Mutating a nanobody against a DUF465 protein

The target is a DUF465 domain-containing protein from Betaproteobacteria.

Target sequence: MFPEYRELISELKTTNRYFMNLFEKHNALDQKIKNIESRLEPGTHDEIETLKRKKLAIKDDLYDFLQKSTFHRDT

Starting nanobody, numbered sequentially rather than by an antibody scheme: QVQLVESGGGLVQAGGSLRLSCAASGRIDYILQMGWFRQAPGKERESVAAIRSSTGSTHYADSVKGRFTISRDNSKNTVYLQMNSLKPEDTAVYYCAAVVLDSPNSPTVSAYWGQGTQVTVSS

Co-folded model of the target and the binder:
Amino acid sequence: MFPEYRELISELKTTNRYFMNLFEKHNALDQKIKNIESRLEPGTHDEIETLKRKKLAIKDDLYDFLQKSTFHRDT
Amino acid sequence: QVQLVESGGGLVQAGGSLRLSCAASGRIDYILQMGWFRQAPGKERESVAAIRSSTGSTHYADSVKGRFTISRDNSKNTVYLQMNSLKPEDTAVYYCAAVVLDSPNSPTVSAYWGQGTQVTVSS
């Protein structure tokens, strides 16, 4: 996710509590969606769509924070 | 709030050197990155060099690589730009900038800018 910010993401995961928590929440939602889609966990199509919208909202918040946290992209 | 004060600008002949300083004051513990930008007349402001507070990692514009060096003092509240092998094309107003987290757990980040210092390189 965001390959142009790879080094910045690595830094912020260990130095910023807000970023770390938001990054962990995104990963947890991603894993839950995969578990439902692979039938490791029960869930409906509507539940998957709700989780996907939450994941996208978090991804947008992560991107905004990354853009504002540096003058430069890694790539 | 963070305040940035540049110094060290001036007039220098091509091939010469200058060292710019930027002193940060205020809530300096929350600075994520400091850097230098420049703006020549009729051109857009461009990034020159930057340094990450947490890692000390640096970045340079291609036009200054090998000639300019960004560094910081032990307190990390002052950054320097050592400019060597200066060219007339380096003539610009140089600005110090900082990216600052508003608090340790805040989702907000703000940019702060110095007043600028003129660097003029004569041929």

Every structure here, and every gain, loss or neutral effect, is computed rather than measured.

What does p.Ala97Met + p.Asn105Trp do in round 1? In the binder's CDR3 loop, Ala97 rests against target Phe71 and Asn105 against target Arg17.

Prediction: The pair is computed to be strongly unfavorable, and the starting design remains the running best. No reliable binding geometry emerges. Methionine may crowd the target's aromatic ring, but the bulky tryptophan could equally be responsible.

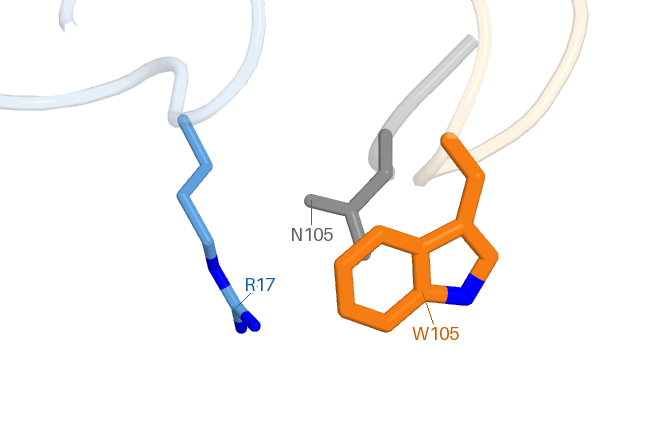
The p.Asn105Trp mutation near target Arg17, overlaid on the earlier pose, with the old side chain gray, the new one orange and target residues blue. In every panel, a dashed line is a polar contact in that particular model; the text follows the consensus of the predictions, so the two can differ.

Can leucine and valine trade places, as in round 2's p.Leu101Val + p.Val109Leu? Both CDR3 residues touch target Phe65, and Val109 also meets target Lys68.

Prediction: The swap is expected to reduce affinity and is dropped. The variant cannot be placed with confidence. Since both positions stay hydrophobic, side-chain shape probably matters here.

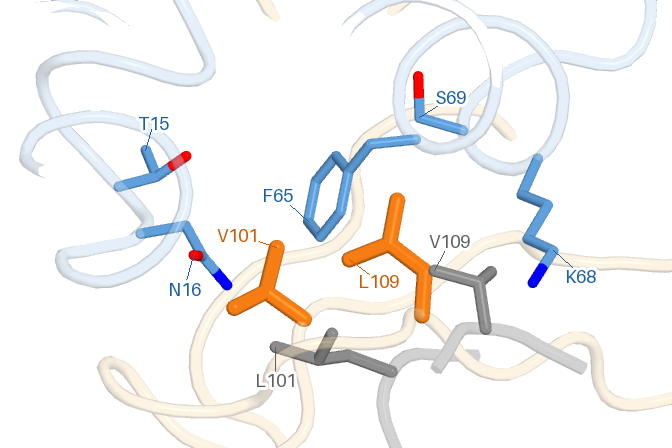
The p.Leu101Val + p.Val109Leu mutations near target Asn16, Phe65 and Lys68.

How does p.Ala50Gly + p.Thr55Leu + p.Pro104Glu fare in round 3? In CDR2, Ala50 grazes target Phe71 and His72, and Thr55 lies against target Glu11. In CDR3, Pro104 brushes target Asn16.

Prediction: This variant is predicted to bind worse and is set aside. Its contacts are uncertain, though adding glycine and removing proline could loosen the binder's backbone.

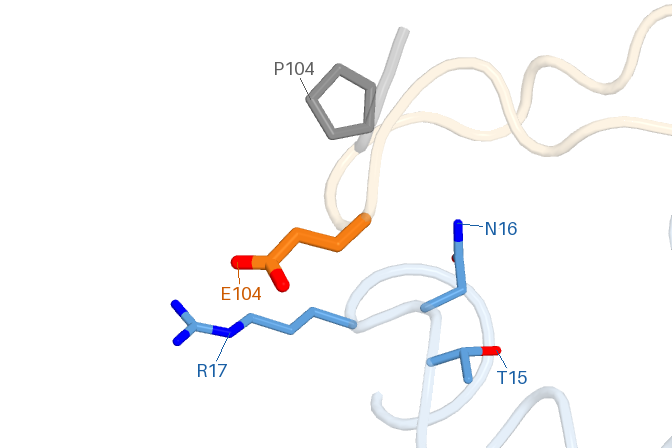
The p.Pro104Glu mutation beside target Thr15, Asn16 and Arg17.

What follows from p.Ser54Lys + p.Val109Trp in round 4? Binder Ser54 hydrogen-bonds to target Glu11, while binder Val109 sits against target Phe65 and Lys68.

Prediction: The modelled interface deteriorates sharply, and the running best stands. No dependable pose remains. Lysine could in principle pair with glutamate, but either new side chain may be too large for its site.

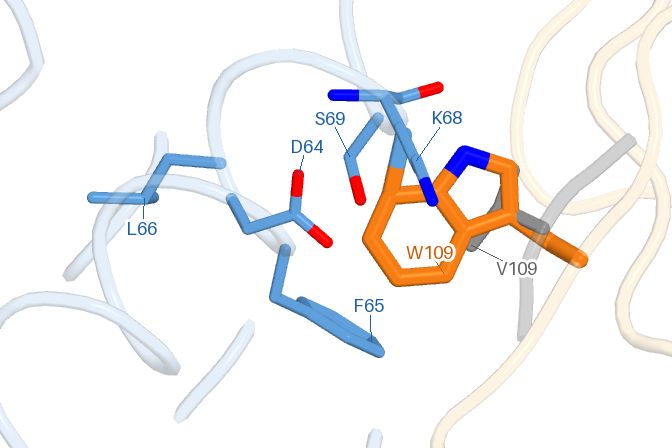
The p.Val109Trp mutation near target Phe65, Lys68 and Ser69.

What about p.Ser106Ala + p.Thr108Ser in round 5? In CDR3, Ser106 only skims target Tyr18 and Phe65, and Thr108 makes no lasting contact.

Prediction: The pair is predicted to stabilize the complex and gives the new running best. The binder's Ala106 backbone hydrogen-bonds to target Asn16, and its Ser108 grazes target Phe65. In CDR1, Tyr30 gains a hydrogen bond to target Glu11 and contact with target Thr15, and binder Leu32 reaches the same glutamate, although some CDR2 and framework contacts fade. The nanobody may be settling differently, with neither mutation separately creditable.

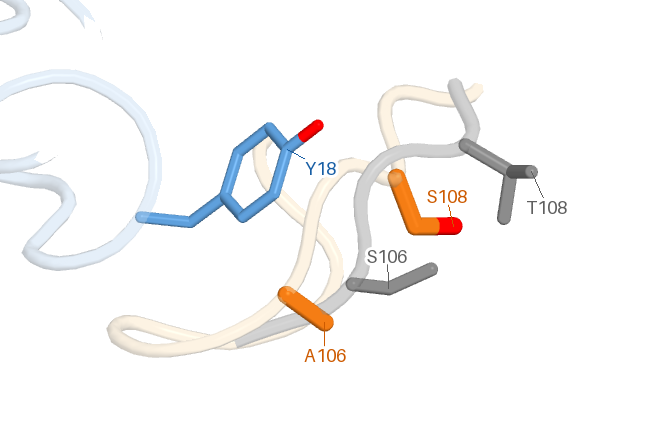
The p.Ser106Ala + p.Thr108Ser mutations with target Tyr18.

What do the aromatic rings of p.Ser54Tyr + p.Pro107Trp do in round 6? Binder Ser54 hydrogen-bonds to target Glu11 through backbone and side chain, and binder Pro107 rests on target Tyr18 and Phe65.

Prediction: They are computed to be unfavorable and are not kept. Binder Trp107 spreads across target Tyr18, Phe19, Leu22, Asp61, Leu62 and Phe65. Binder Tyr54 touches target Glu11 and Thr15 without hydrogen bonding, while the newly gained CDR1 contacts disappear. The added bulk may displace that loop, costing more than the wider contact returns.

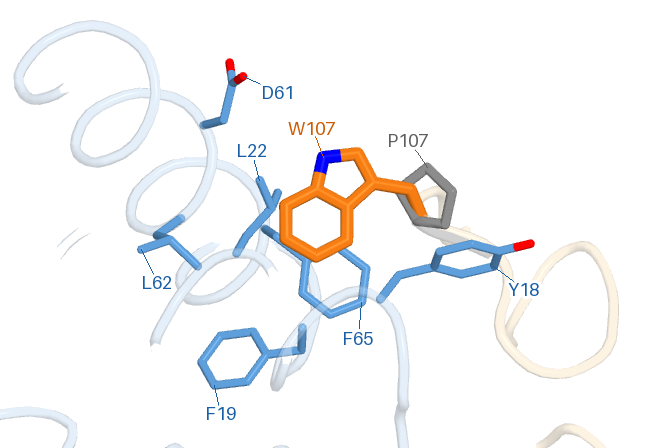
The p.Pro107Trp mutation among target Tyr18, Phe19, Leu22, Asp61, Leu62 and Phe65.

Where does p.Gly35Leu + p.Ser53Gly + p.His59Asp lead in round 7? Binder Gly35 and Ser53 lightly touch target Phe71 and Glu11, respectively, and binder His59 leans on target His72.

Prediction: The trio is expected to reduce affinity greatly and is discarded. Without a trustworthy pose the cause is unclear, though leucine may not fit where glycine leaves room for the target's ring.

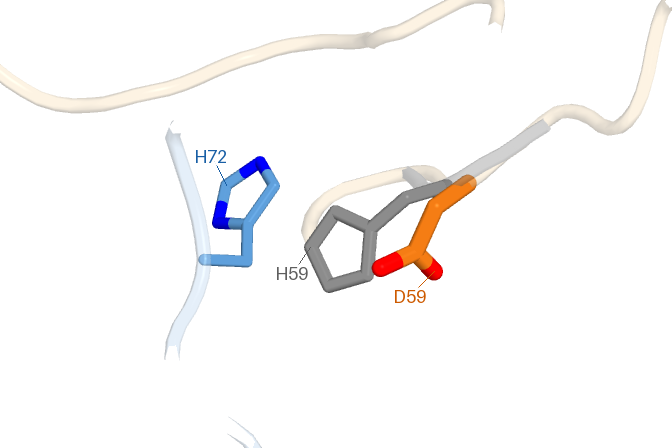
The p.His59Asp mutation beside target His72, overlaid on the earlier pose.

How does the complex respond to p.Gly35Pro + p.Pro104Arg + p.Ser108Ile in round 8? Binder Gly35 and Ser108 graze target Phe71 and Phe65, respectively, and binder Pro104 shares a backbone-to-backbone hydrogen bond with target Arg17.

Prediction: These mutations are predicted to destabilize it severely, so none is retained. The binding geometry is unresolved. Proline may distort the strand at binder position 35, but its effect is not isolated.

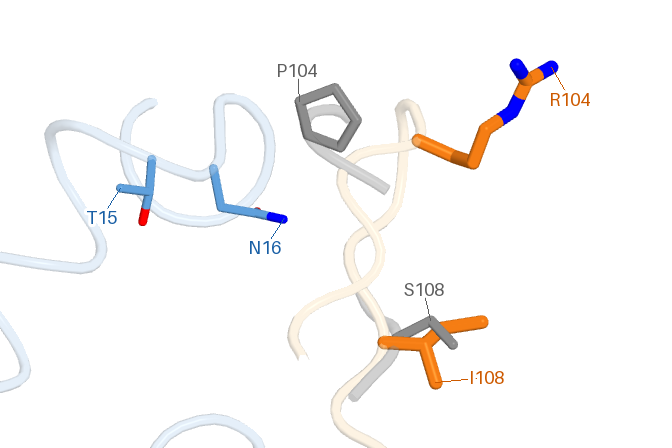
The p.Pro104Arg + p.Ser108Ile mutations near target Thr15 and Asn16, overlaid on the earlier pose.

What happens with p.Gln33Glu + p.Val109Pro in round 9? In CDR1, Gln33 hydrogen-bonds to target Thr70 and the backbone of target Phe71, and also lies against the latter. Binder Val109 contacts target Phe65 and Lys68.

Prediction: The modelled interface improves greatly, making this the running best. Binder Glu33 keeps those bonds and adds packing against target Thr70, while binder Pro109 extends its contact to target Ser69. CDR3 gains hydrogen bonds from Pro104 to target Asn16 and from Asn105 to the target's Tyr18 backbone, as its Leu101 and Ser103 lose some contacts. Proline may brace the loop, though either mutation could drive the gain.

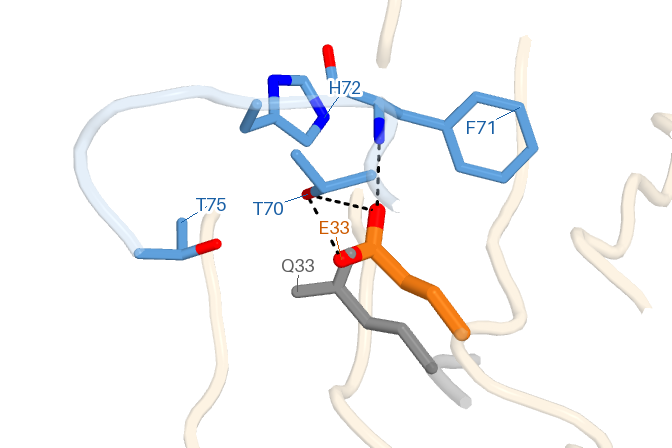
The p.Gln33Glu mutation with target Thr70, Phe71 and His72.

How does round 10's p.Val99Arg + p.Pro104Ala + p.Asn105Asp compare? Binder Val99 touches target Ser69 and Phe71. The binder's Pro104 backbone bonds to target Asn16 and Arg17, and its Asn105 to the target's Tyr18 backbone.

Prediction: The set is computed to be neutral, and the running best stays. Binder Arg99 bonds to the backbone of target Lys68, and binder Asp105 trades the hydrogen bond for a salt bridge with target Arg17. Binder Ala104 preserves the backbone bonds, which apparently do not require proline. The cost of stripping water from the new charges may offset their contacts.

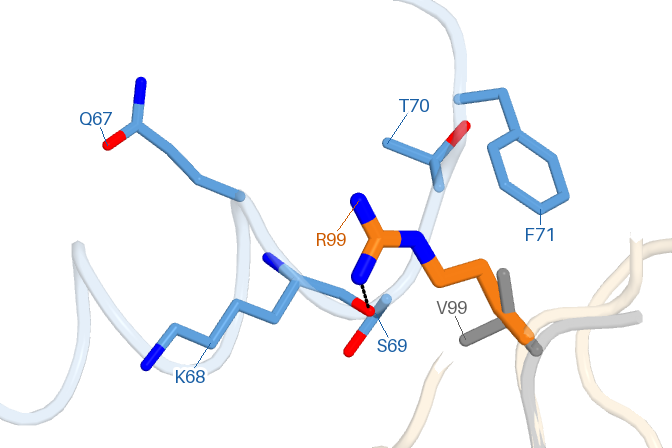
The p.Val99Arg mutation near target Lys68, Ser69, Thr70 and Phe71.

What comes of p.Ser57Thr + p.His59Arg + p.Leu101Asp in round 11? Binder Ser57 has no persistent partner, binder His59 meets target His72, and binder Leu101 lies against target Asn16 and Phe65.

Prediction: The variant is predicted to bind far worse and is dropped. It has no credible pose. A carboxylate replacing leucine beside an aromatic ring is a plausible but unproven cause.

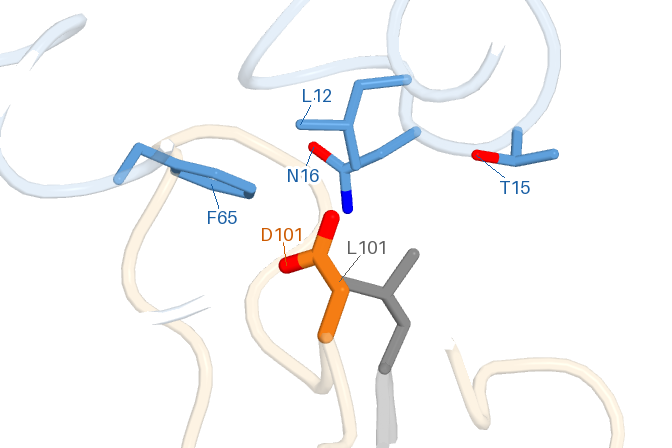
The p.Leu101Asp mutation near target Leu12, Thr15, Asn16 and Phe65, overlaid on the earlier pose.

And p.Val99Ile + p.Asn105Asp in round 12? Binder Val99 still contacts target Ser69 and Phe71, and binder Asn105 bonds to the backbone of target Tyr18.

Prediction: Expected affinity is essentially unchanged, so the pair is not adopted. Binder Ile99 additionally reaches target Thr70, and binder Asp105 again pairs with target Arg17, perhaps an even exchange for the lost hydrogen bond.

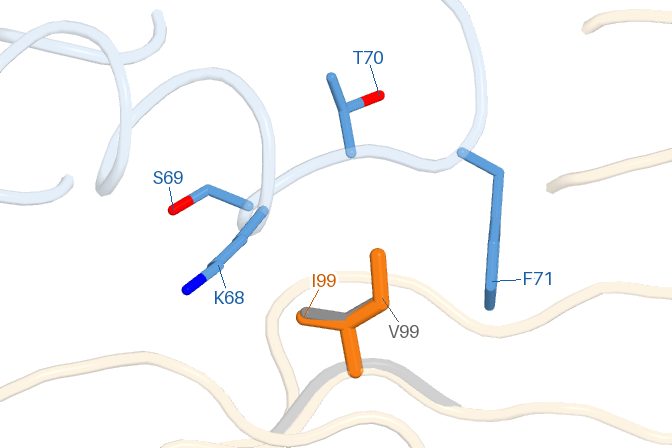
The p.Val99Ile mutation beside target Ser69, Thr70 and Phe71.

What is the effect of p.Ser54Ala + p.Val99Ile + p.Ala111Glu in round 13? Binder Ser54 hydrogen-bonds to target Glu11, binder Val99 touches target Ser69 and Phe71, and Ala111 in CDR3 lacks a steady contact.

Prediction: The combination is expected to enhance affinity and becomes the running best. Binder Ala54 stays against target Glu11 without the hydrogen bond, binder Ile99 adds target Thr70, and binder Glu111 meets target Phe71. Target Arg73 now forms a salt bridge with binder Glu33 and touches binder His59. Fuller enclosure of the phenylalanine may help, though round 12 suggests that isoleucine alone is not enough.

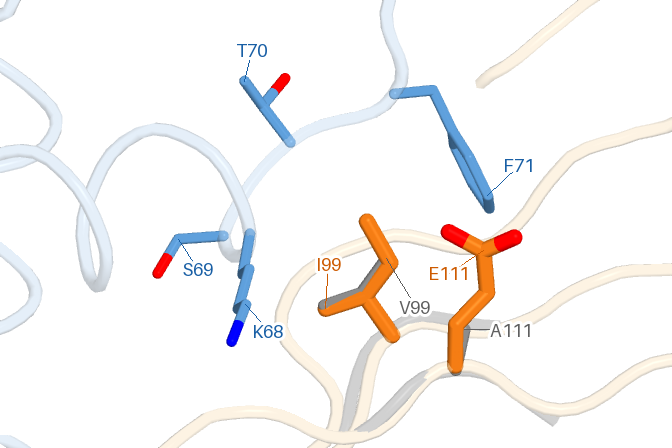
The p.Val99Ile + p.Ala111Glu mutations with target Ser69, Thr70 and Phe71.

What does p.Asp29Phe + p.Asn105Asp bring in round 14? Asp29 in CDR1 just brushes target Thr15, and binder Asn105 holds the backbone of target Tyr18.

Prediction: The variant is predicted to bind about as well, and the running best is unchanged. Binder Phe29 remains peripheral, probably too exposed to contribute. Binder Asp105 switches to the salt bridge with target Arg17, and binder Leu101 picks up target Leu12 and Thr15.

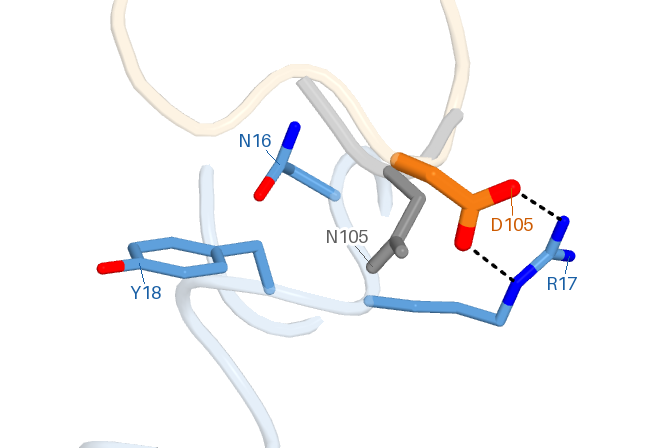
The p.Asn105Asp mutation near target Asn16, Arg17 and Tyr18.

How does p.Ala54Gly + p.Asn105Thr turn out in round 15? Binder Ala54 rests on target Glu11, and binder Asn105 bonds to the target's Tyr18 backbone.

Prediction: The modelled interface holds level, and neither mutation is carried forward. Binder Gly54 offers a backbone hydrogen bond to target Glu11, and binder Thr105 leans on target Arg17. Both sites seem to accept several small residues.

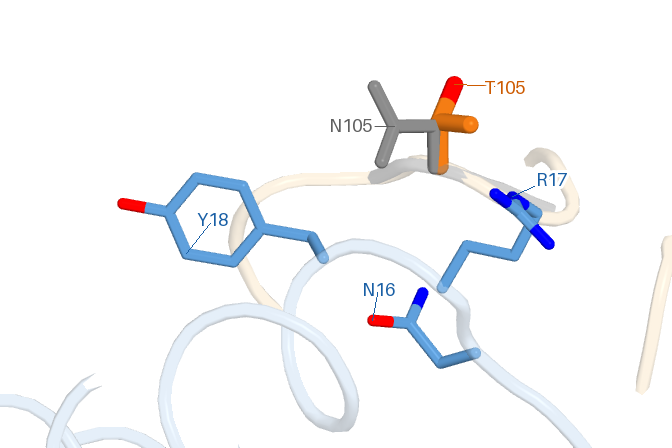
The p.Asn105Thr mutation near target Asn16, Arg17 and Tyr18.

What should we expect from p.Tyr30Lys + p.Leu101Ile in round 16? Binder Tyr30 hydrogen-bonds to target Glu11 and lies against it and target Thr15. Binder Leu101 contacts target Asn16 and Phe65.

Prediction: The pair is computed to be highly unfavorable and is rejected. Binder Lys30 only grazes target Thr15, forming no salt bridge, and binder Ile101 scarcely reaches the leucine's partners. The nanobody shifts, losing CDR3 hydrogen bonds to target Asn16, Arg17 and Tyr18. Either original side chain may help hold the loops in register.

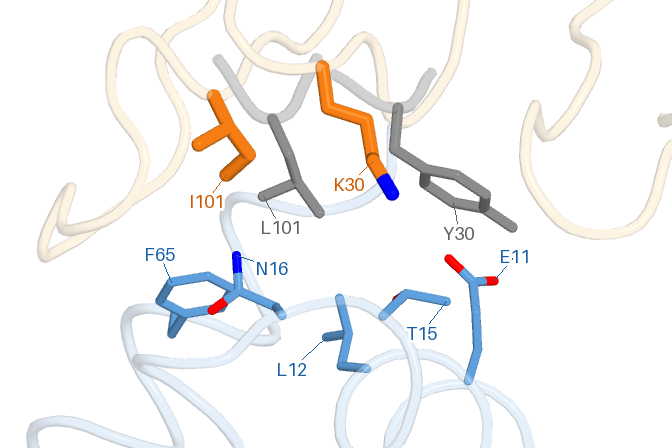
The p.Tyr30Lys + p.Leu101Ile mutations near target Glu11, Thr15, Asn16 and Phe65.

What results from p.Tyr30Phe + p.Leu32Phe in round 17? Binder Tyr30 bonds to target Glu11 and touches target Thr15, while binder Leu32 sits among target Glu11, Leu12 and Ser69.

Prediction: The mutations are predicted to destabilize the complex greatly and are not kept. Binder Phe30 touches target Glu11 but lacks the hydroxyl to bond with it, and binder Phe32 exchanges that glutamate for target Leu8. Binder Glu33 and Asn105 lose their bonds to the target backbone. The missing hydroxyl, the added bulk or both may be responsible.

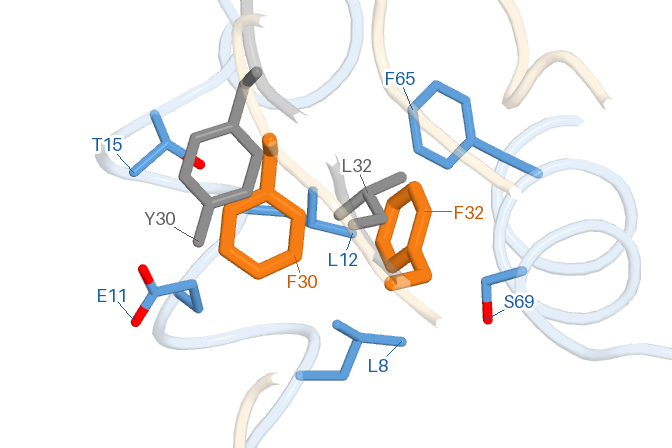
The p.Tyr30Phe + p.Leu32Phe mutations among target Leu8, Glu11, Leu12, Thr15 and Ser69.

The best design overall comes from round 13 and is predicted to bind far better than the start, with a confidently modelled interface. It carries p.Gln33Glu + p.Ser54Ala + p.Val99Ile + p.Ser106Ala + p.Thr108Ser + p.Val109Pro + p.Ala111Glu.

Final sequence: QVQLVESGGGLVQAGGSLRLSCAASGRIDYILEMGWFRQAPGKERESVAAIRSATGSTHYADSVKGRFTISRDNSKNTVYLQMNSLKPEDTAVYYCAAIVLDSPNAPSPSEYWGQGTQVTVSS

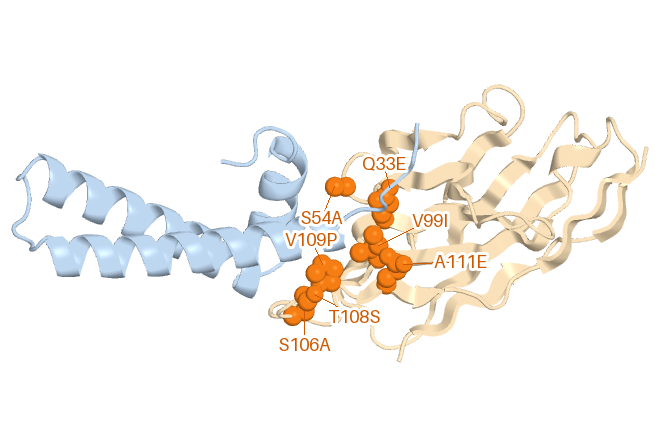
The final complex, with the target pale blue, the binder pale orange and side chains that differ from the start as orange spheres.

What, then, does this target want from a binder? The predictions favor surrounding target Phe71 with binder Glu33, Phe37, Ala97, Ile99 and Glu111, with Glu33 also bonding to target Thr70 and Arg73. At target Glu11, they favor the binder's Tyr30 hydroxyl, Arg52 charge and Leu32 packing, with a small residue at 54. Binder Leu101 and a compact Pro109 suit target Phe65, and binder Pro107 suits target Tyr18. The binder backbone at 104 and 106 holds target Asn16 and Arg17, while binder position 105 accepts asparagine, aspartate or threonine.

The predictions disfavor variants with bulky replacements at binder positions 32, 54, 97, 105, 107 or 109, and those that give up binder Tyr30, Gly35 or Leu101. Because these mutations come in groups, each warning is an inference. On the whole, the predictions favor close-fitting side chains that preserve the hydrogen bonds over large ones that merely cover more surface.